The target was 7,8-dihydroneopterin aldolase from Betaproteobacteria.

Target sequence: MRTAVRLKGLQLYAYHGLIAEERSLGQRFIFDVSCQLSEVCSHDDDQLQHSVGYDTLAEGISNISASEKFNTLEALAEAIARLLLFRHAAIESIDVSVTKHSPPMPFISEAASVEVSLGRAEMSRAS

Starting nanobody, numbered sequentially along the chain: EVQLVESGGGVVQPGGSLRLSCVASRIIYFYAGTAWYRQTPGNQRDWLATIYSSGSTDYADSVKGRFTVSRDNAKNTVYLQMNSLRPEDTALYYCRDEVLKYWGQGTLVTVSS

Modelled complex:
């Protein structure tokens, strides 16, 4: 049995970006997370120890977004993916999406978004 | 901003022991995963050990049985206990936050007779 846990549309005000105005004034970011869990035969024990709670996903994202200022959405999304994989042994792979509405650029667009996909086996070590 | 500070390096005779410390300025990401690496001149950094938020540990084959990683959450500190030290263990030792990939400044360990 394959099981996925998703947190969709978490909105946080934060200060990520390369542009000085982004880093001083901040903006709203939207986070979407999809966790593929380790394969199990059933969920009969009805316990979170083989799963992951939606509140713990939101807490992890909120903590990293509040504690750090990232220059790029790619770095932010990777940090979230690594944090959640390190914290939750039940997650086999994760997809993290970070979205800016009305990105500060000389073009008119609804949003700019980055998605990172990371598996437990793919977490790199410096060598 | 996260800062990692290693300490406890020094000079020790072969067969001796040292305990390295890694203190982080921020607690939130330190406990998710912390690793120790070492580097000799002209070489890339070699991974040694990782401690995860669960308390689980993982070790490189070259140091299994001699090195032990542990942490003290109250002190926001990760330790590397190094026993049965050999001259080839002489290196700069770094801790790294595995979430943000931040490095410490390094602490020098010299093992010489």
């Amino acid at each position: 049995m394959r099981t996925a846990v998703r947190l969709k549309g978490l909105q946080l005000y934060a200060y990520h970006g390369l542009i000085a105005e982004e880093r001083s004034l901040g903006q709203r970011f939207i986070f979407d997370v999809s966790c593929q869990l380790s394969e199990v035969c059933s969920h009969d024990d009805d316990q979170l120890q083989h799963s992951v709670g939606y509140d713990t996903l939101a807490e992890g994202i909120s903590n990293i977004s509040a504690s750090e200022k990232f220059n790029t959405l790619e770095a932010l999304a990777e940090a979230i993916a690594r944090l959640l994989l390190f914290r939750h042994a039940a997650i086999e792979s994760i997809d993290v999406s970070v979205t800016k509405h009305s990105p500060p650029m000389p073009f008119i667009s609804e949003a700019a978004s980055v998605e990172v996909s990371l598996g437990r086996a793919e977490m790199s070590r410096a060598s | 901003e996260v800062q990692l500070v290693e300490s406890g390096g020094g000079v020790v005779q072969p067969g001796g022991s040292l305990r390295l410390s890694c203190v982080a300025s921020r607690i939130i990401y330190f406990y998710a995963g912390t690793a120790w690496y070492r580097q000799t001149p002209g070489n890339q950094r070699d991974w040694l050990a990782t401690i995860y938020s669960s308390g689980s540990t993982d070790y490189a084959d070259s140091v299994k049985g001699r090195f032990t990683v542990s942490r003290d959450n109250a002190k926001n500190t990760v330790y590397l206990q190094m026993n049965s030290l050999r001259p080839e263990d002489t290196a700069l030792y770094y801790c790294r936050d595995e979430v943000l990939k931040y490095w410490g400044q390094g602490t020098l360990v010299t093992v010489s007779s």

All structures and outcomes here were computed, and none was tested by experiment.

The first mutant changed the nanobody's Ala32 to Gly in CDR1 and Tyr102 to Arg in CDR3. It ranked about level with the starting design, which remained the running best. Position 32 only grazed the target before and after, while Arg102 turned a faint contact with target Glu68 into a salt bridge. The nanobody's Val99 also reached target Ala79, but its Tyr29 lost hydrogen bonds to the backbone of target Asn63 and Ile64. Gains and losses may have cancelled.

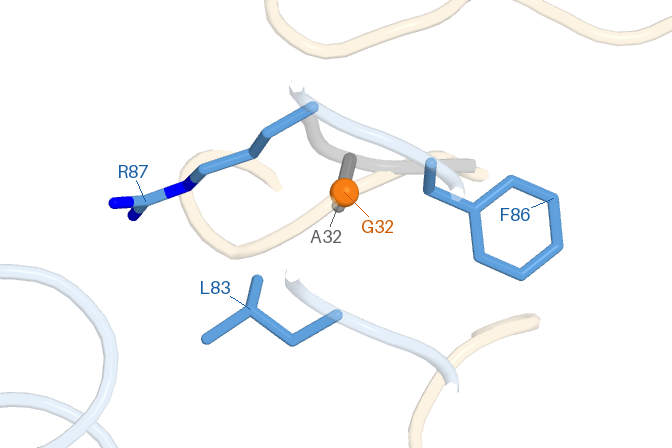
Ala32 to Gly near target Leu83, Phe86 and Arg87, with the old side chain in gray, the new in orange and target residues in blue. In every panel, a dashed line is a polar contact in that particular model; only those that persist from model to model count as bonds in the text.

Arg26 to Gln and Tyr29 to Ile, both in CDR1, were strongly disfavored by the calculation, which found no reliable binding arrangement. Arg26 had hydrogen-bonded to the backbone of target Ser67. Tyr29 had lain against target Asn63, Ile64, Ser67, Glu68 and Leu83, a broad patch that a shorter, branched side chain might cover poorly.

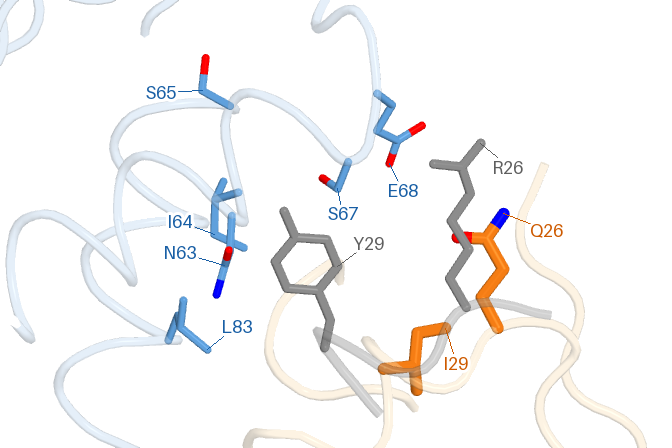
Tyr29 to Ile and Arg26 to Gln beside target Asn63, Ile64, Ser67 and Leu83.

With Tyr52 to Pro in CDR2 and Leu100 to Pro in CDR3, predicted binding was far weaker and the nanobody's placement became uncertain. Tyr52 had rested on target Phe86, and Leu100 on target Ile64, Glu68 and Phe70. Proline offers less nonpolar reach and restricts the backbone, so either substitution could have disturbed its loop.

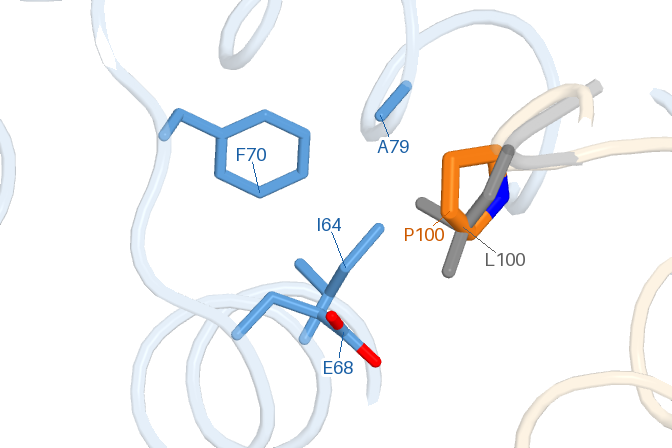
Leu100 to Pro, overlaid on the earlier pose, near target Ile64, Glu68 and Phe70.

The next mutant, Asp58 to Lys in CDR2 with Arg96 to Thr in CDR3, ranked much lower and gave no dependable complex. Asp58 had formed a salt bridge with target Arg125, so lysine probably brought like charges together. Arg96 had only brushed target Arg125 and Ala126, leaving its share of the loss unclear.

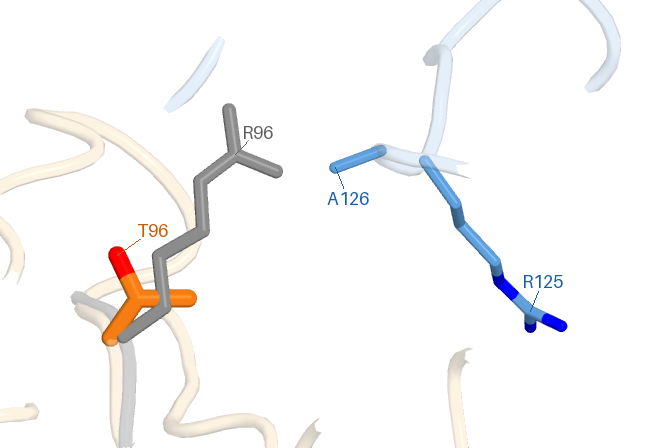
Arg96 to Thr, overlaid on the earlier pose, near target Arg125 and Ala126.

Tyr31 to Asp, alone in CDR1, was predicted to bind more tightly and became the running best. The tyrosine had made no lasting contact, whereas the aspartate formed a salt bridge with target Arg87, and the nanobody's Ser53 settled against the same arginine. The new charge pair apparently outweighed some losses, including the hydrogen bond from Arg26 to target Ser67 and the contact of framework Trp103 with target Ala126.

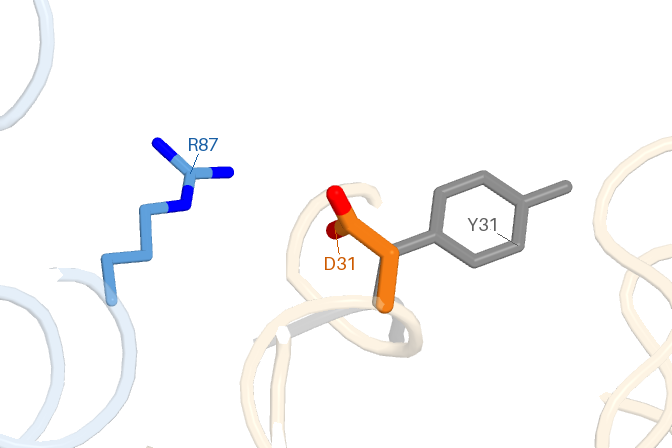
Tyr31 to Asp beside target Arg87.

On this new background, Tyr29 to Lys with Tyr52 to Trp had a large negative predicted effect, and the binding mode was left unresolved. Tyr29 had covered target Ile64 and Leu83 while hydrogen-bonding nearby, and a flexible, charged lysine seemed a poor match for those nonpolar residues. Tryptophan preserved an aromatic ring for target Phe86 but may have been too bulky.

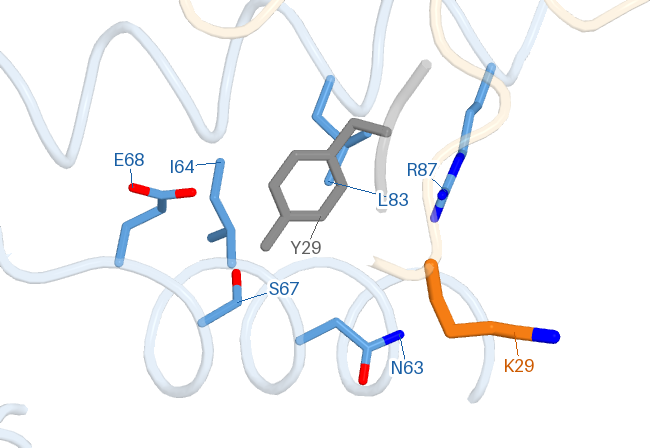
Tyr29 to Lys, overlaid on the earlier pose, near target Asn63, Ile64, Ser67 and Leu83.

Thr50 to Glu in CDR2 and Lys101 to Asp in CDR3 ranked far below the running best, with no trustworthy pose. Thr50 had scarcely met target Phe86. Lys101 had formed a salt bridge with target Glu78 while lying against the like-charged target Arg82. Aspartate might have suited the arginine, but it probably exchanged attraction to Glu78 for repulsion.

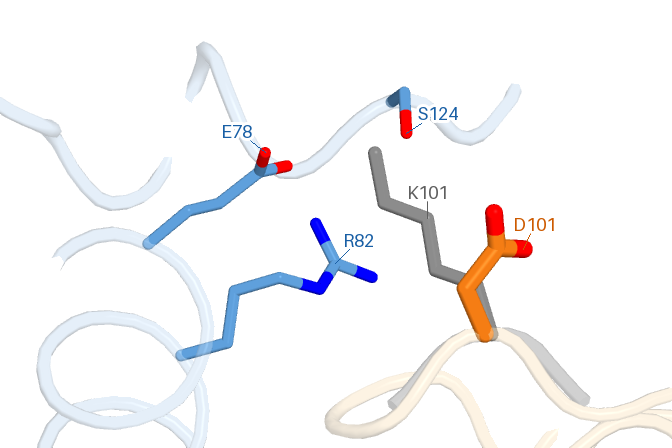
Lys101 to Asp, overlaid on the earlier pose, near target Glu78 and Arg82.

A mutant combining Tyr29 to Ile, Asp58 to Leu and Leu100 to Lys was predicted to bind much more weakly and could not be placed reliably. It removed the ring over target Ile64 and Leu83, gave up the salt bridge to target Arg125, and put a charge where leucine had met target Glu68 and Phe70. Both mutants with Ile29 had now fared badly, although neither isolated it.

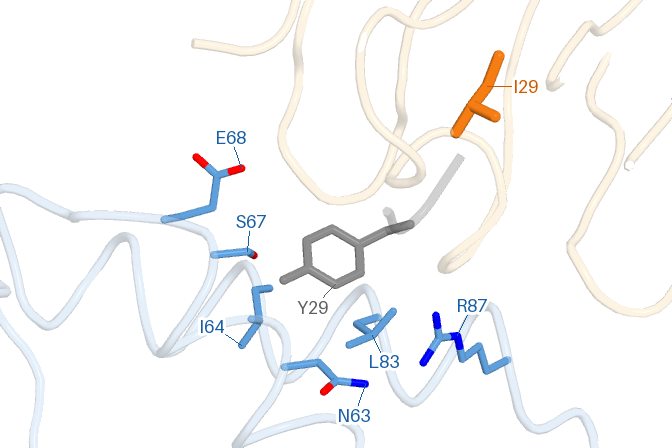
Tyr29 to Ile, overlaid on the earlier pose, near target Asn63, Ile64, Ser67 and Leu83.

Asp31 to Gln with Glu98 to Asp in CDR3 was heavily disfavored, leaving the complex ill-defined. Glutamine lacked the charge that had paired with target Arg87. Glu98 had held target Arg82 through a salt bridge and a backbone hydrogen bond, and had leaned on target Phe86. Aspartate kept the charge but, being one carbon shorter, may have lacked the reach.

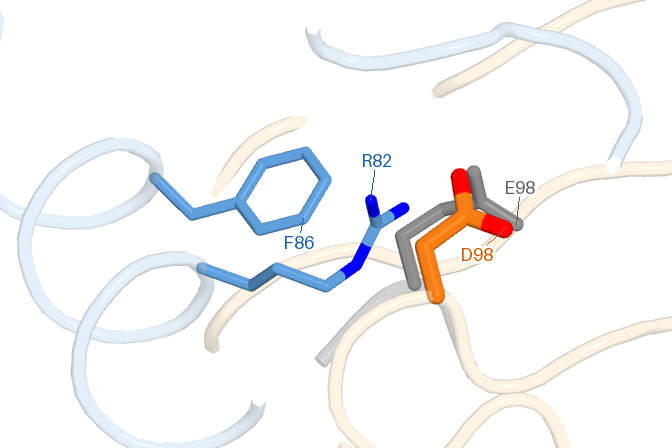
Glu98 to Asp beside target Arg82 and Phe86.

Ala32 to Pro, Ser53 to Gly and Val99 to Thr, one substitution in each CDR, together ranked much lower and yielded no convincing arrangement. Ala32 had been at the fringe of the contact, Ser53 against target Arg87, and Val99 against target Leu83. Threonine resembles valine in shape but would bring a hydroxyl to a nonpolar partner, while proline and glycine could each have altered a loop's conformation.

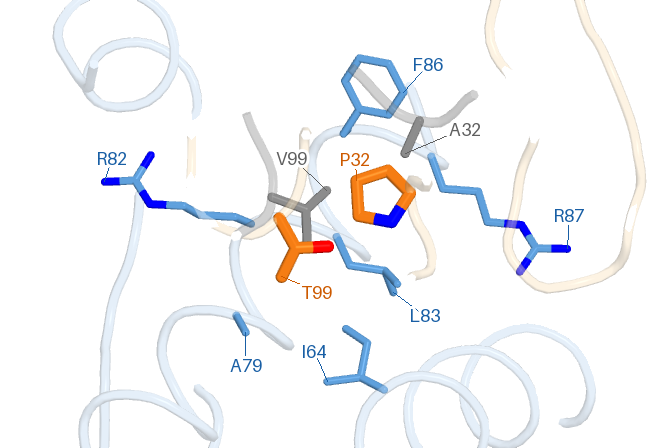
Val99 to Thr and Ala32 to Pro near target Leu83, Phe86 and Arg87.

For Thr34 to Ala in CDR1, with Lys101 to Gln and Tyr102 to His in CDR3, predicted binding was stronger, and this mutant became the running best. Gln101 replaced the salt bridge to target Glu78 with a hydrogen bond and stayed against target Arg82, now without a competing positive charge. Neither Ala34 nor His102 made a steady contact, but the nanobody's Ser53 gained hydrogen bonds to the backbone of target Phe86 and Arg87. Relief of repulsion was a plausible explanation, though the substitutions were not tested separately.

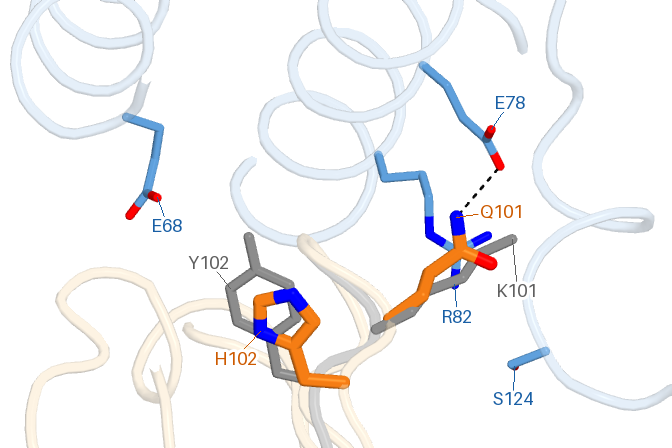
Lys101 to Gln and Tyr102 to His near target Glu68, Glu78 and Arg82.

Asp58 to Thr left the ranking essentially unchanged and was not carried forward. The salt bridge with target Arg125 disappeared, and threonine found no stable partner in its place. That charge pair therefore seemed to contribute little on this background, which suggested that its loss alone did not explain the earlier results with Lys58 and Leu58.

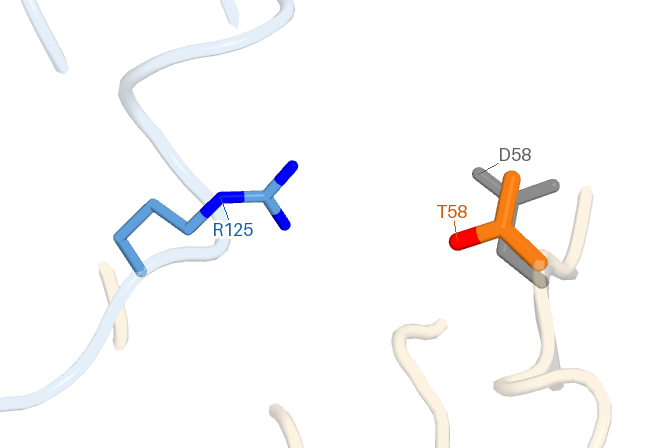
Asp58 to Thr beside target Arg125.

The predicted effect of Tyr29 to Ala, Glu98 to Gln and Val99 to Pro was strongly negative, and no well-defined pose emerged. Alanine stripped away the ring over target Ile64 and Leu83, glutamine could not form the salt bridge to target Arg82, and proline constrained the backbone where valine had met target Leu83. Any of these could have been costly.

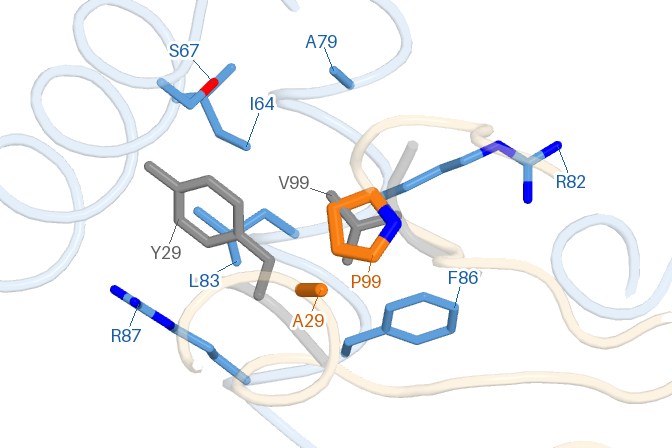
Val99 to Pro and Tyr29 to Ala near target Ile64, Ser67, Arg82 and Leu83.

Ile28 to Pro with Tyr29 to Phe, neighbors in CDR1, was favored by the calculation and became the running best. Phe29 gave up the tyrosine's hydrogen bonds to target Asn63 and Ser67 but lay against both, as well as target Ile64 and Leu83. The ring thus appeared to matter more than the hydroxyl. Position 28 remained peripheral, though proline may have steadied the loop. Elsewhere, the nanobody's Trp47 came against target Ser124 and its Thr50 hydrogen-bonded to that serine, while its Ser53 let go of target Arg87.

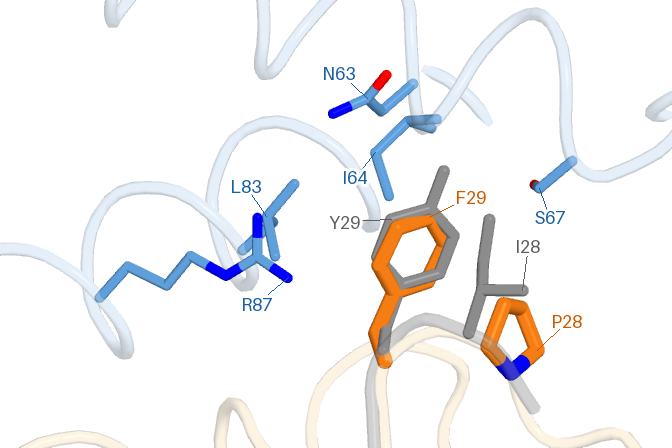
Tyr29 to Phe and Ile28 to Pro beside target Asn63, Ile64, Ser67 and Leu83.

Ala32 to Ile, Leu100 to Val and Gln101 to Ile were together predicted to bind far more weakly, with the nanobody's position in doubt. Ala32 now sat against target Arg87, where isoleucine may not have fitted. Valine might have fallen short of target Phe70, and Ile101 had no polar side chain to keep the hydrogen bond to target Glu78.

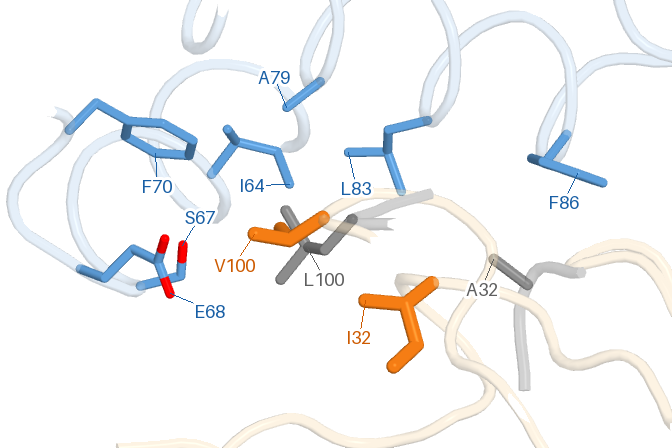
Leu100 to Val and Ala32 to Ile near target Phe70, Leu83 and Phe86.

The mutant carrying Phe29 to Trp and Gln101 to Tyr ranked far lower. Trp29 still touched target Ile64 and Ser67 but no longer Asn63 or Leu83, and Tyr101 stayed on target Arg82 without bonding to target Glu78. The pose shifted, adding some contacts to target Arg82 and Arg87 but breaking those to target Ser124. The larger rings seemed to have displaced the nanobody from a better fit.

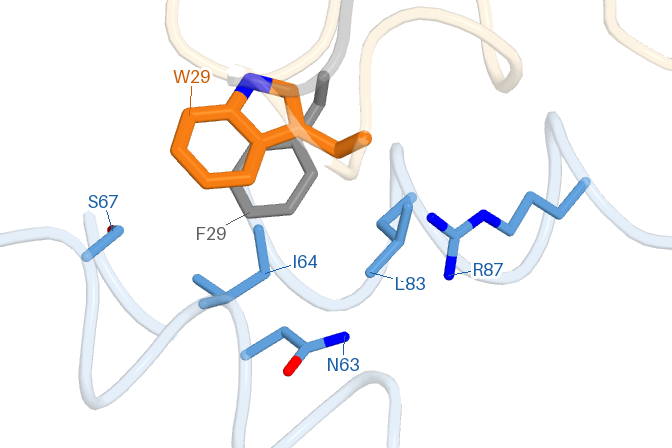
Phe29 to Trp beside target Asn63, Ile64, Ser67 and Leu83.

Thr50 to Glu and Tyr52 to Trp, each tried earlier with a different partner, were strongly disfavored as a pair. Glu50 lost the hydrogen bond to target Ser124 and made no other steady contact. Trp52 kept target Phe86 but lost target Met123, and framework Trp47 also parted from target Ser124. This side of the interface appeared to accommodate the original, smaller residues better.

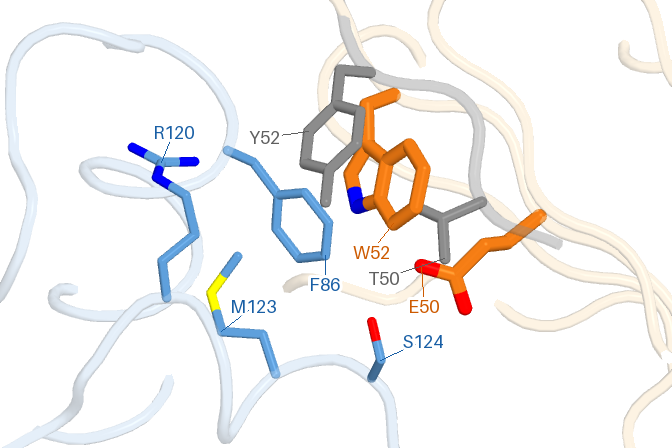
Tyr52 to Trp and Thr50 to Glu near target Phe86, Met123 and Ser124.

With Arg96 to Leu and Val99 to Leu, predicted binding was much weaker and no credible complex formed. Arg96 had been close to the like-charged target Arg82, so that contact did not explain why removing it brought no benefit. It may have supported the nanobody's own loop, or the longer Leu99 may have crowded target Leu83.

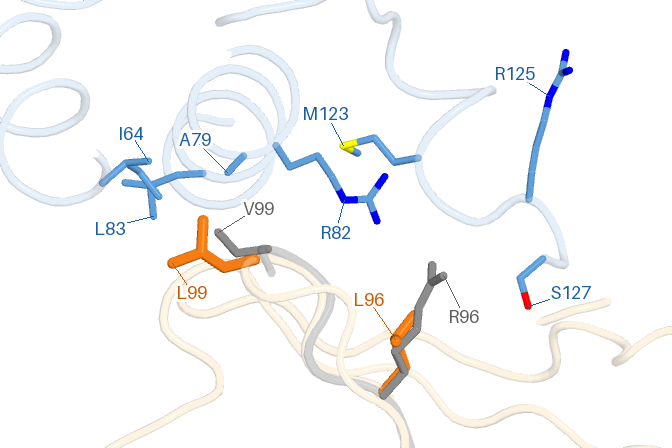
Val99 to Leu and Arg96 to Leu, overlaid on the earlier pose, near target Arg82 and Leu83.

Leu100 to Phe, made alone, had a large negative predicted effect. Phenylalanine retained leucine's contact with target Phe70 and added one with target Ala79, so the contacts did not account for the decline. One possibility was that the rigid ring fitted this site less comfortably than leucine.

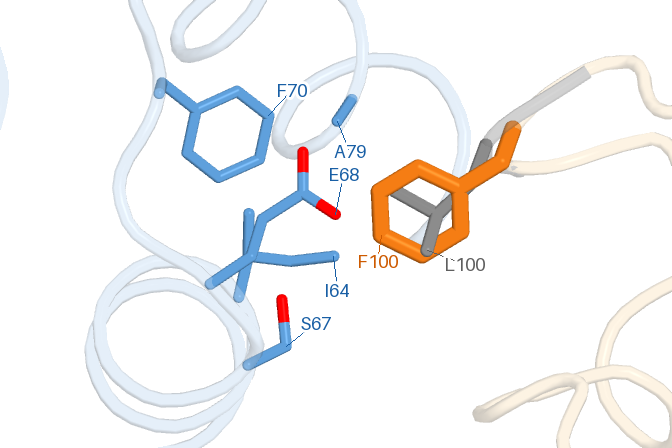
Leu100 to Phe near target Phe70 and Ala79.

The best design overall carried Ile28 to Pro, Tyr29 to Phe, Tyr31 to Asp, Thr34 to Ala, Lys101 to Gln and Tyr102 to His. It ranked far higher than the start, and its interface was predicted with confidence.

Final nanobody: EVQLVESGGGVVQPGGSLRLSCVASRIPFFDAGAAWYRQTPGNQRDWLATIYSSGSTDYADSVKGRFTVSRDNAKNTVYLQMNSLRPEDTALYYCRDEVLQHWGQGTLVTVSS

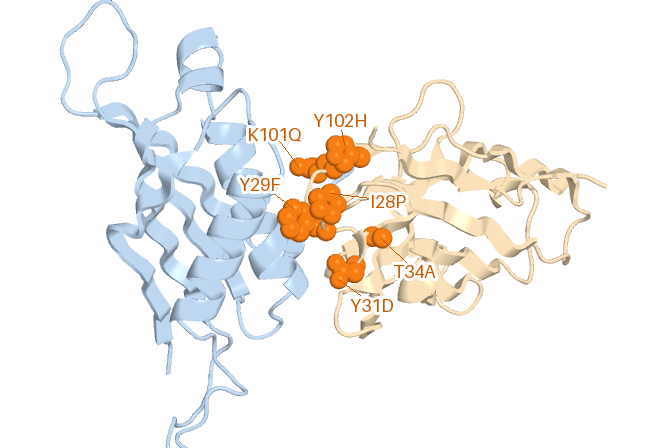
The final complex, with the target in pale blue, the nanobody in pale orange and side chains that differ from the start as orange spheres.

The predictions favored a binder that covered the target's nonpolar patches with moderately sized side chains. On the nanobody, these were Phe29 over target Ile64 and Leu83, Val99 on target Leu83, Leu100 on target Phe70, and Tyr52 against target Phe86 and Met123. Around them, the calculation preferred acidic partners for the target's helical arginines, with Asp31 at Arg87 and Glu98 at Arg82, and a neutral hydrogen-bonding Gln101 beside target Glu78 and Arg82. Small hydroxyl-bearing residues completed the interface, Thr50 bonding to target Ser124 and Ser53 to the backbone of target Phe86. The salt bridge from Asp58 to target Arg125 appeared dispensable.

The predictions argued against losing the ring at nanobody position 29, enlarging positions 29, 50, 52, 99 or 100, shortening or neutralizing Glu98, and placing proline at 32, 52, 99 or 100. Of these warnings, only phenylalanine at 100 was tested alone, and the rest were inferred from combined substitutions.